Biochemist: The target is a bacterial DUF177 domain-containing protein.

Target sequence: MAEASAKALLALDDLAEGHNDVTVELSAEELELEDEFFVFRSMVTAAVAVRRSMDNFNLDGVVRCQISGDCYRCLKPAQQDVEARFRLLVQRRQASPEELESAEEDGYIEIVDPGMRQLDLREYIREAVILDLPVRIPTPDTEGRCPQCGEDLAGEVASGEEKAVDPRWAALGKIEFSQTEEST

Starting minibinder: SSEIREMLVEALEILEGVPGSFQLRDKIEQYLEAVDAGERVDARLVYWKLELAKKYRRLAERVQ

The two are predicted to dock like this:
Amino acid sequence: MAEASAKALLALDDLAEGHNDVTVELSAEELELEDEFFVFRSMVTAAVAVRRSMDNFNLDGVVRCQISGDCYRCLKPAQQDVEARFRLLVQRRQASPEELESAEEDGYIEIVDPGMRQLDLREYIREAVILDLPVRIPTPDTEGRCPQCGEDLAGEVASGEEKAVDPRWAALGKIEFSQTEEST
Amino acid sequence: SSEIREMLVEALEILEGVPGSFQLRDKIEQYLEAVDAGERVDARLVYWKLELAKKYRRLAERVQ
Repeated sequence: MAEASAKALLALDDLAEGHNDVTVELSAEELELEDEFFVFRSMVTAAVAVRRSMDNFNLDGVVRCQISGDCYRCLKPAQQDVEARFRLLVQRRQASPEELESAEEDGYIEIVDPGMRQLDLREYIREAVILDLPVRIPTPDTEGRCPQCGEDLAGEVASGEEKAVDPRWAALGKIEFSQTEEST
Repeated sequence: SSEIREMLVEALEILEGVPGSFQLRDKIEQYLEAVDAGERVDARLVYWKLELAKKYRRLAERVQ
């Protein structure tokens, strides 16, 4: 694993109580996101809202980048905007092994050493992008058409997703049921 | 022949019963549908999803 980039380090003690806005910009290479199908056309930019209460940090990140590849319908060059999100609660505190084992039931909580001064955001940004990367580009518009060329994509498999909550976010109280939980 | 398909199925099996895994499972199912339709799917993206599935399972097991 490469050394942490200074620009991806969140200085926890420099955050004010209450609301903070932090922006991080990294290349796909710095995030180990190089891929055969999609070429990253832009830096990966994370806008992270941090709400601090003493040693508790509530992070809400929106990660944006642009990829390019071939349109899955017509094979002409296409571009796709990626907008991914991550949310987590970071707690600087001592925790017993028992507390560590139980902390994540309702979402992603990161308990870190009481002396930690910097949090590396790369893994959270990378995982958010990985989760959101499409199997195909471009995503059809609301009429089932390619937003770039106008071709009808309705005969292709299209998926409505993006309403599910990553388990890392469940502790924030915005959980949608998984299909498994509704069980058949 | 279809190592990619096997990895996608493995990822879904790993995620069985894991709370909050809906979005990841939905994405994996999209890849599986593409493979079953004969489309090329990037093995690296599949591997990343499998690794993420293992992480979700590990996190869920820490609360047991």

Structural biologist: All structures and outcomes here are computed, not measured, so real binding may differ.

Biochemist: What does Y56M do?

Structural biologist: Y56, in the binder's third helix, grazes target L131. The swap is predicted to be damaging. The mutant cannot be placed reliably on the target, so the reason is unclear.

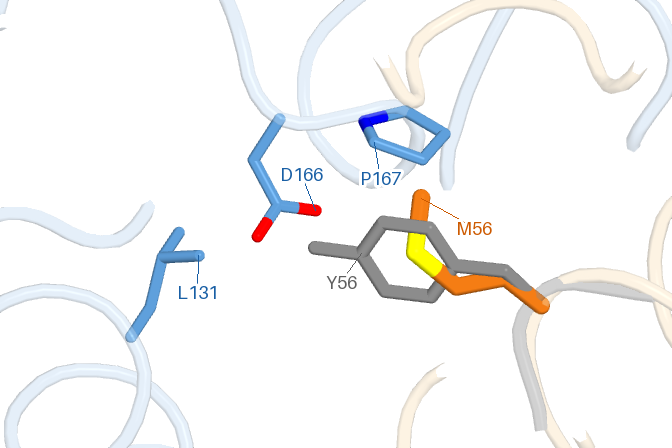
Y56M overlaid on the parent's pose near target L131, with the old side chain gray, the new one orange and target residues blue. The close-ups each come from a single predicted structure, whose polar contacts are dashed; only those that persist from model to model count as bonds in the text.

Biochemist: And R62K, further along that helix?

Structural biologist: R62 forms a salt bridge with target E104. Lysine is predicted to be tolerated, without a gain, so arginine stays. Keeping the positive charge may be enough, though the mutant's pose is uncertain.

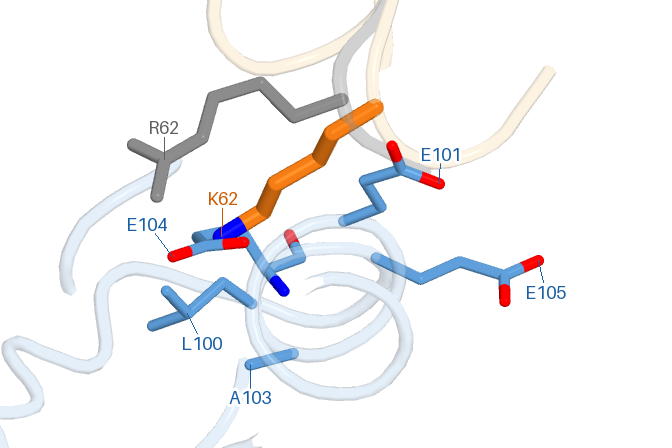
R62K overlaid on the parent's pose near target E101, E104 and E105.

Biochemist: What about Q23H?

Structural biologist: Q23, in the second helix, rests against target L131. Predicted binding is weaker with histidine. No dependable pose emerges, but a rigid ring may fit less easily than flexible glutamine.

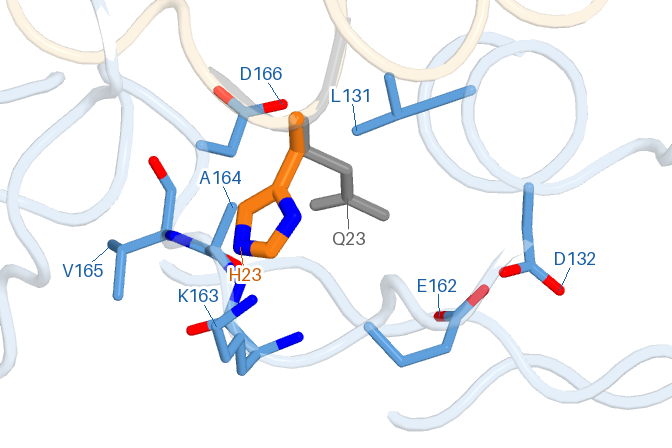
Q23H overlaid on the parent's pose near target L131 and D132.

Biochemist: How does R44K fare?

Structural biologist: R44, early in the third helix, hydrogen-bonds to the backbone of target E34. The swap is predicted to be advantageous and enters the parent sequence. Lysine keeps that bond while the binder shifts: L45 now meets target L133, and K49 bonds to that residue's backbone. Binder R40 and V63 lose contact with target F37 and E104, respectively. Lysine's smaller charged tip may allow this reseating.

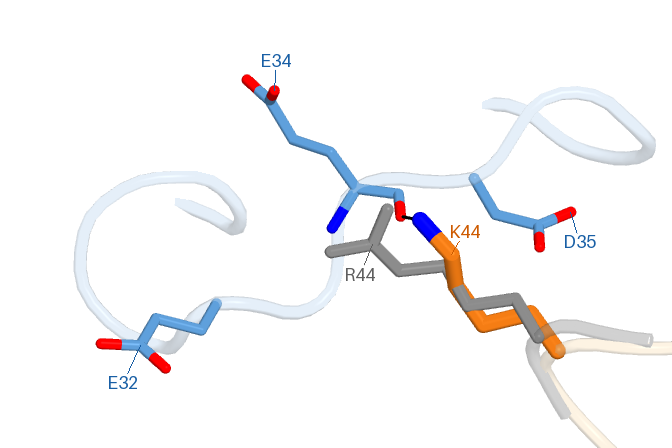
R44K beside target E32, E34 and D35.

Biochemist: What happens with Q30E?

Structural biologist: Q30, in the second helix, only brushes target V135. Predicted binding is much stronger, and E30 joins K44 in the parent sequence. Glutamate touches V135 just as lightly, while the pose shifts and binder V63 reaches target E101. Attraction to nearby target R136 might help, but the contacts do not explain so large a gain.

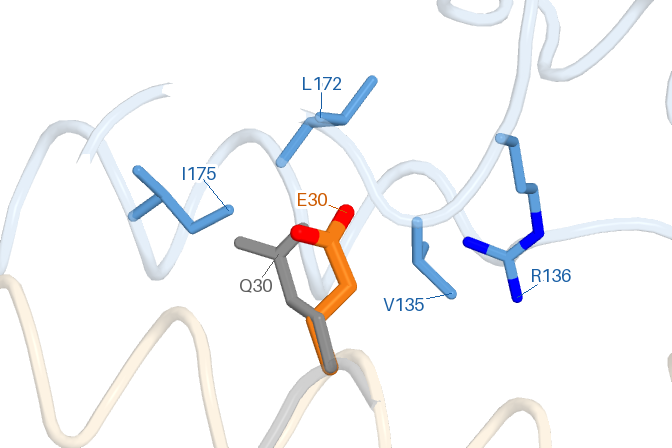
Q30E near target V135 and R136, with the earlier binder overlaid on the new pose.

Biochemist: And L52W?

Structural biologist: L52, in the third helix, lies against target E127 and L131. Tryptophan is predicted to be very damaging. The mutant has no reliable placement; the double ring may be too bulky to sit against the target helix.

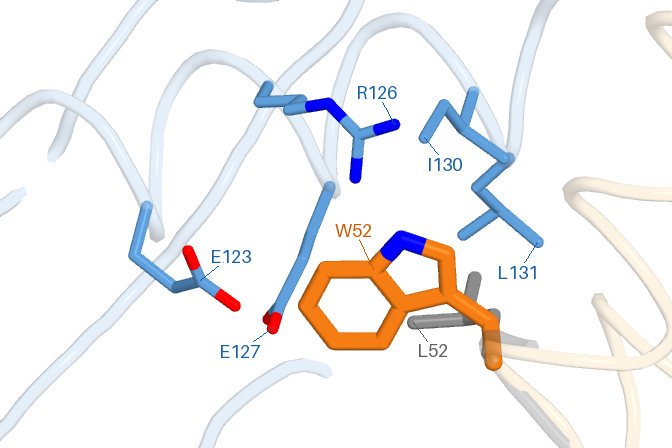
L52W overlaid on the parent's pose near target E127, I130 and L131.

Biochemist: What does W48F do?

Structural biologist: W48, a helical turn earlier, nestles among target L33, E34, I130 and L133. Predicted binding is far weaker. The new contacts are uncertain, but phenylalanine probably covers too little of this largely hydrophobic patch.

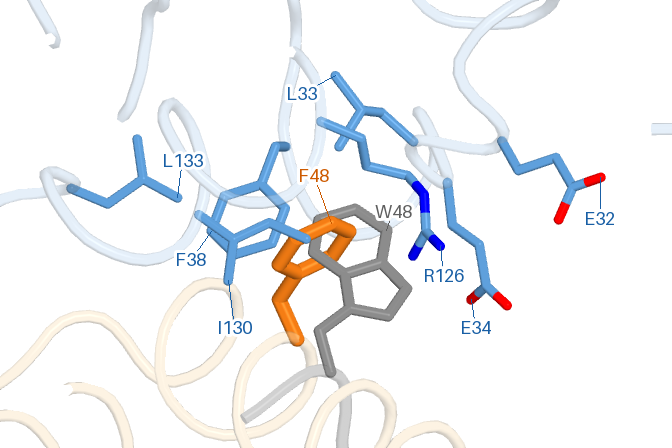
W48F among target L33, I130 and L133.

Biochemist: How about K44Y?

Structural biologist: K44 bonds to the backbone of target E34 and leans on D35. This swap is predicted to be strongly damaging. Tyrosine lies against target D35 and E36 without that bond. Binder E39 gains contact with target R136, but K49 loses its bond to target L133. This acidic loop likely prefers a positively charged hydrogen-bond donor.

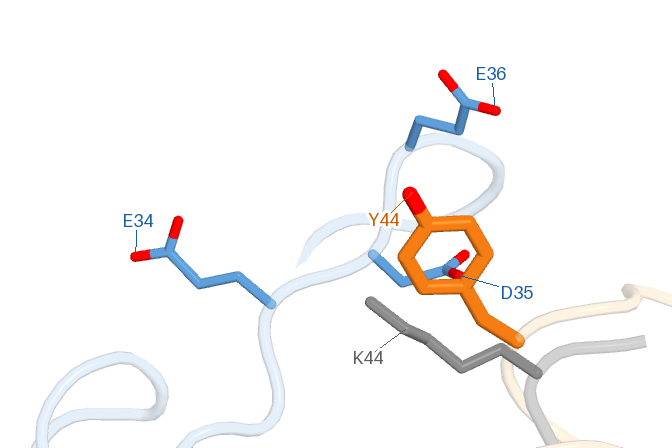
K44Y beside target E34, D35 and E36.

Biochemist: And W48K?

Structural biologist: This replaces the ring contacting target L33, E34, I130 and L133. The mutant's predicted binding is much weaker. No trustworthy pose results; a slim, charged chain is presumably a poor partner for leucine and isoleucine.

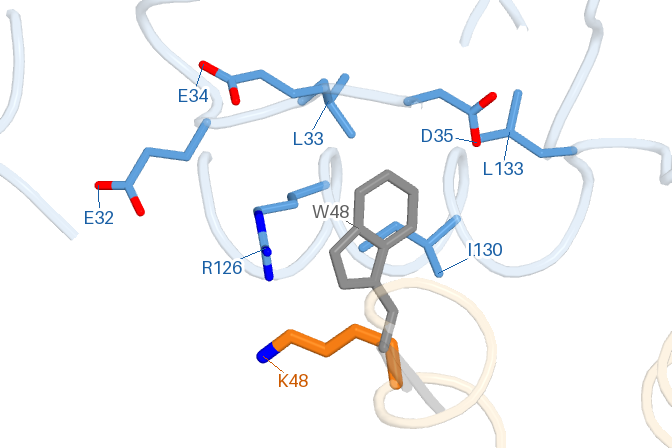
W48K among target L33, E34, I130 and L133.

Biochemist: What comes of L24M?

Structural biologist: L24, in the second helix, sits against target L131. Methionine is predicted to be damaging. It keeps that contact, and in the shifted pose binder R40 meets target F37 and K49 bonds to the backbone of target L131, while V63 leaves target E101. These changes give no clear explanation, though branched leucine may fit more snugly.

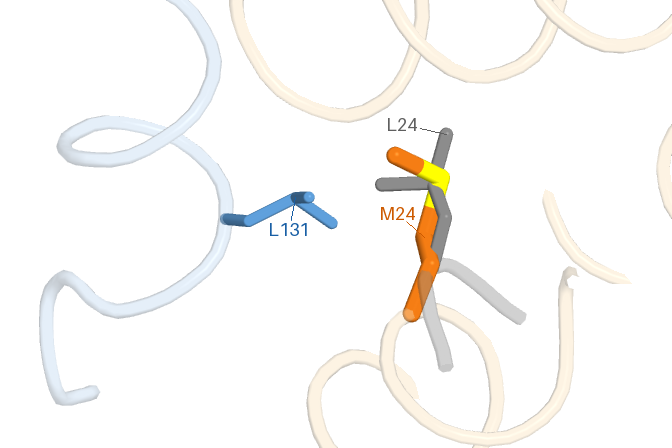
L24M beside target L131.

Biochemist: And Q23F, next door?

Structural biologist: In the current parent sequence, Q23 only skims target L131. Predicted binding is weaker with phenylalanine. The ring does settle on L131, as does binder K49, and R40 reaches target F37. However, binder Y31 loses both its packing and its backbone hydrogen bond with target P134. As with histidine, a ring here may disturb the wider fit.

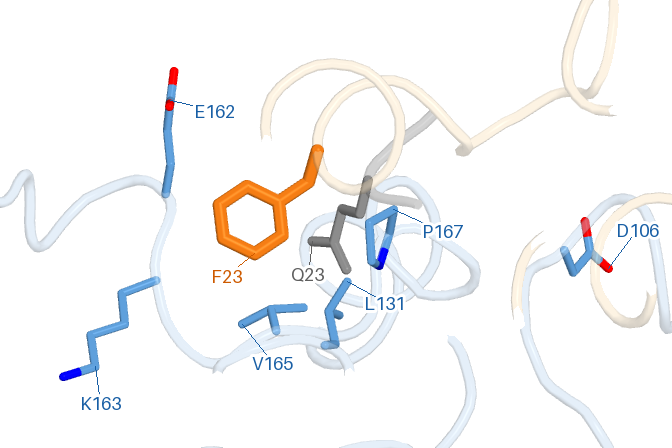
Q23F near target L131, V165 and P167.

Biochemist: What about W48Y?

Structural biologist: Tryptophan spans target L33, E34, I130 and L133, and tyrosine is predicted to be highly damaging. It bonds to the backbone of target E32 but keeps only I130 of the old partners. Binder Y31 also loses its bonds to target L133 and P134. A new polar contact apparently cannot replace tryptophan's broad surface.

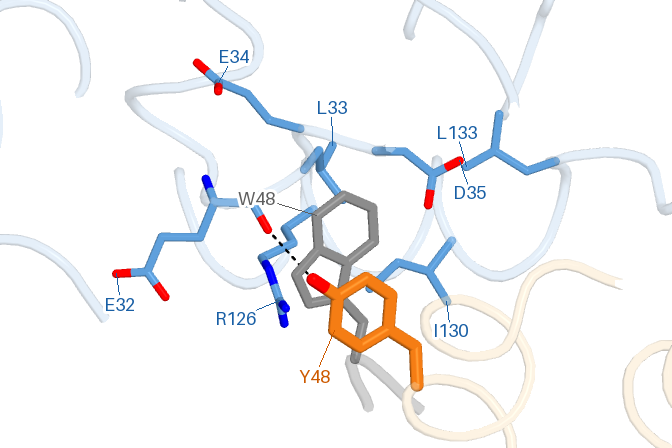
W48Y among target E32, L33, I130 and L133.

Biochemist: How does E51S fare?

Structural biologist: E51, in the third helix, has no persistent contact with the target. Predicted binding is weaker with serine. The pose shifts and serine finds no steady partner either, so direct contacts do not explain the result. Serine's lower preference for helices could contribute.

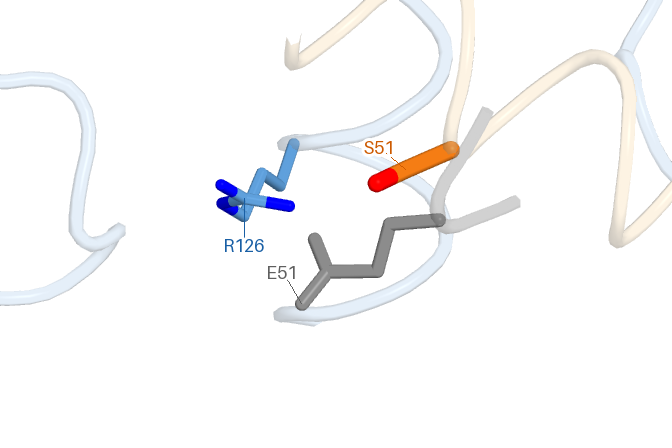
E51S near target R126.

Biochemist: And L45Q?

Structural biologist: L45, in the same helix, touches target F38 and L133. Glutamine is predicted to be advantageous and is carried into the parent sequence. It retains only the L133 contact as the binder shifts. Binder K27 takes over from Y31 and K49 in bonding to the backbone of target L133. R40 and K49 gain packing with target F37 and I130, respectively, while Y31 loses its packing with target P134. The benefit may come from this rearrangement more than from glutamine's own contact.

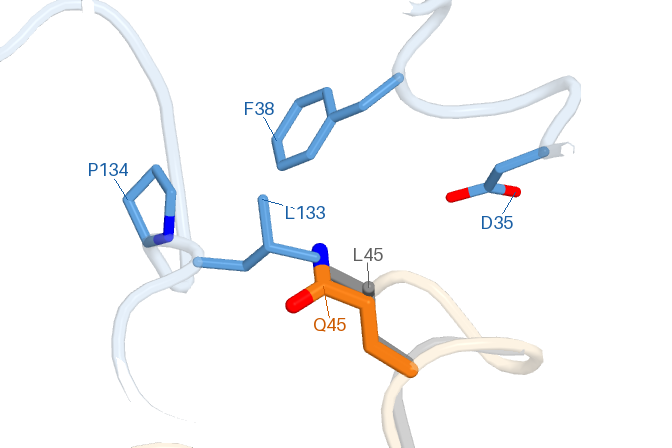
L45Q among target D35, F38, L133 and P134.

Biochemist: What does L52M do?

Structural biologist: L52 now rests on target E127. Predicted binding is far weaker with methionine. It reaches both E127 and L131, and binder R40 and D42 engage target E36, though D42 thereby approaches a like charge. Meanwhile, Y31 and K44 lose their bonds to the target backbone, and Q45 leaves target L133. Together with the tryptophan mutant, this suggests that longer side chains here unseat the binder.

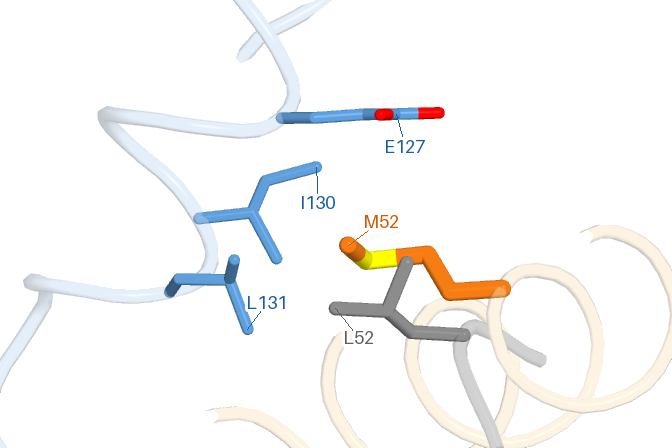
L52M beside target E127, I130 and L131.

Biochemist: What about W48F with Q45 present?

Structural biologist: Here W48 contacts target L33, I130 and L133. The swap is again predicted to be very damaging. Phenylalanine holds only I130, binder Y31 loses its bond to target P134, and K55 no longer lies against target E127. That supports the idea that the smaller ring cannot span the patch.

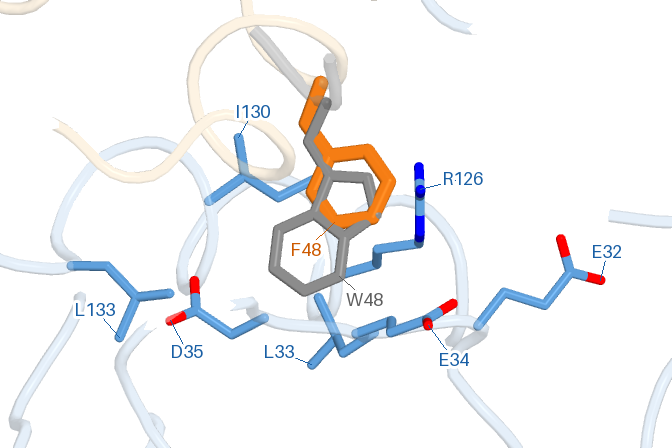
W48F in the Q45 background, among target L33, I130 and L133.

Biochemist: And K44Y in this background?

Structural biologist: K44 still bonds to the backbone of target E34 and touches D35. Predicted binding is weaker with tyrosine. It makes only glancing contact with both, and binder Y31 loses its bond to target P134. Losing lysine's charge and hydrogen bond is again the likely cause.

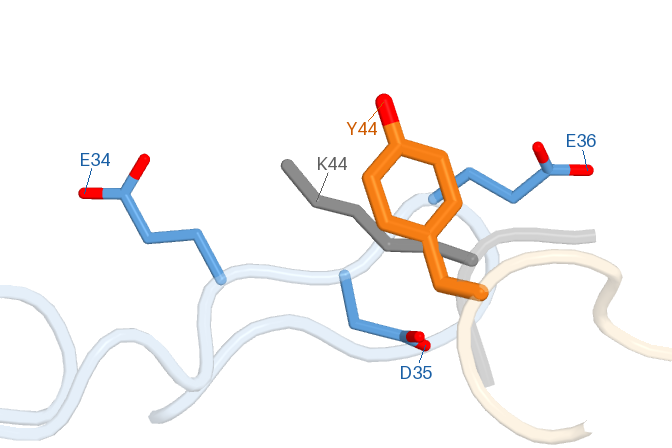
K44Y in the Q45 background, beside target E34, D35 and E36.

Biochemist: Which design comes out best overall?

Structural biologist: R44K+Q30E+L45Q, which has a confidently modelled interface and much stronger predicted binding than the start.

Final sequence: SSEIREMLVEALEILEGVPGSFQLRDKIEEYLEAVDAGERVDAKQVYWKLELAKKYRRLAERVQ

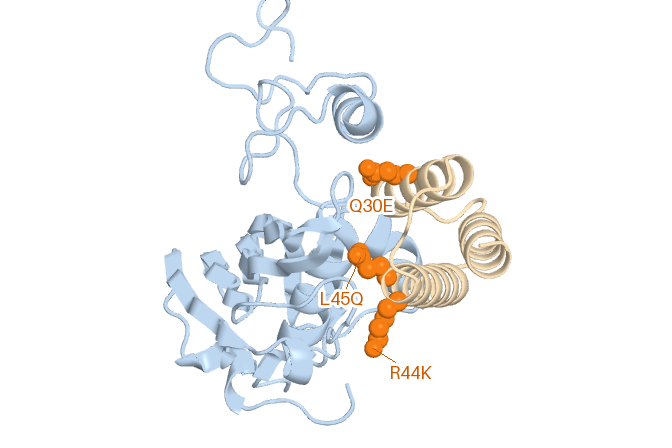
The final complex, with the target pale blue, the binder pale orange and the side chains from R44K+Q30E+L45Q as orange spheres.

Biochemist: So what does this target want from a binder?

Structural biologist: The predictions favor a closely fitted hydrophobic center. Tryptophan at binder position 48 covers target L33, I130 and L133, while leucines at 52 and 24 meet target E127 and L131, respectively.

Around it, they favor polar side chains: lysine at 44 for the backbone of target E34, glutamine at 45 and 23 beside target L133 and L131, and glutamate at 30 beside target V135. In the final model, binder K27 and Y31 also bond to the target backbone, K55 pairs with target E123 and E127, and E39 with target R136, although no swap tests those positions.

The predictions argue against smaller rings or lysine at 48, longer side chains at 52, methionine at 24, and rings at 23 or 44. They also favor keeping E51 and Y56, where little direct contact does not make a swap harmless.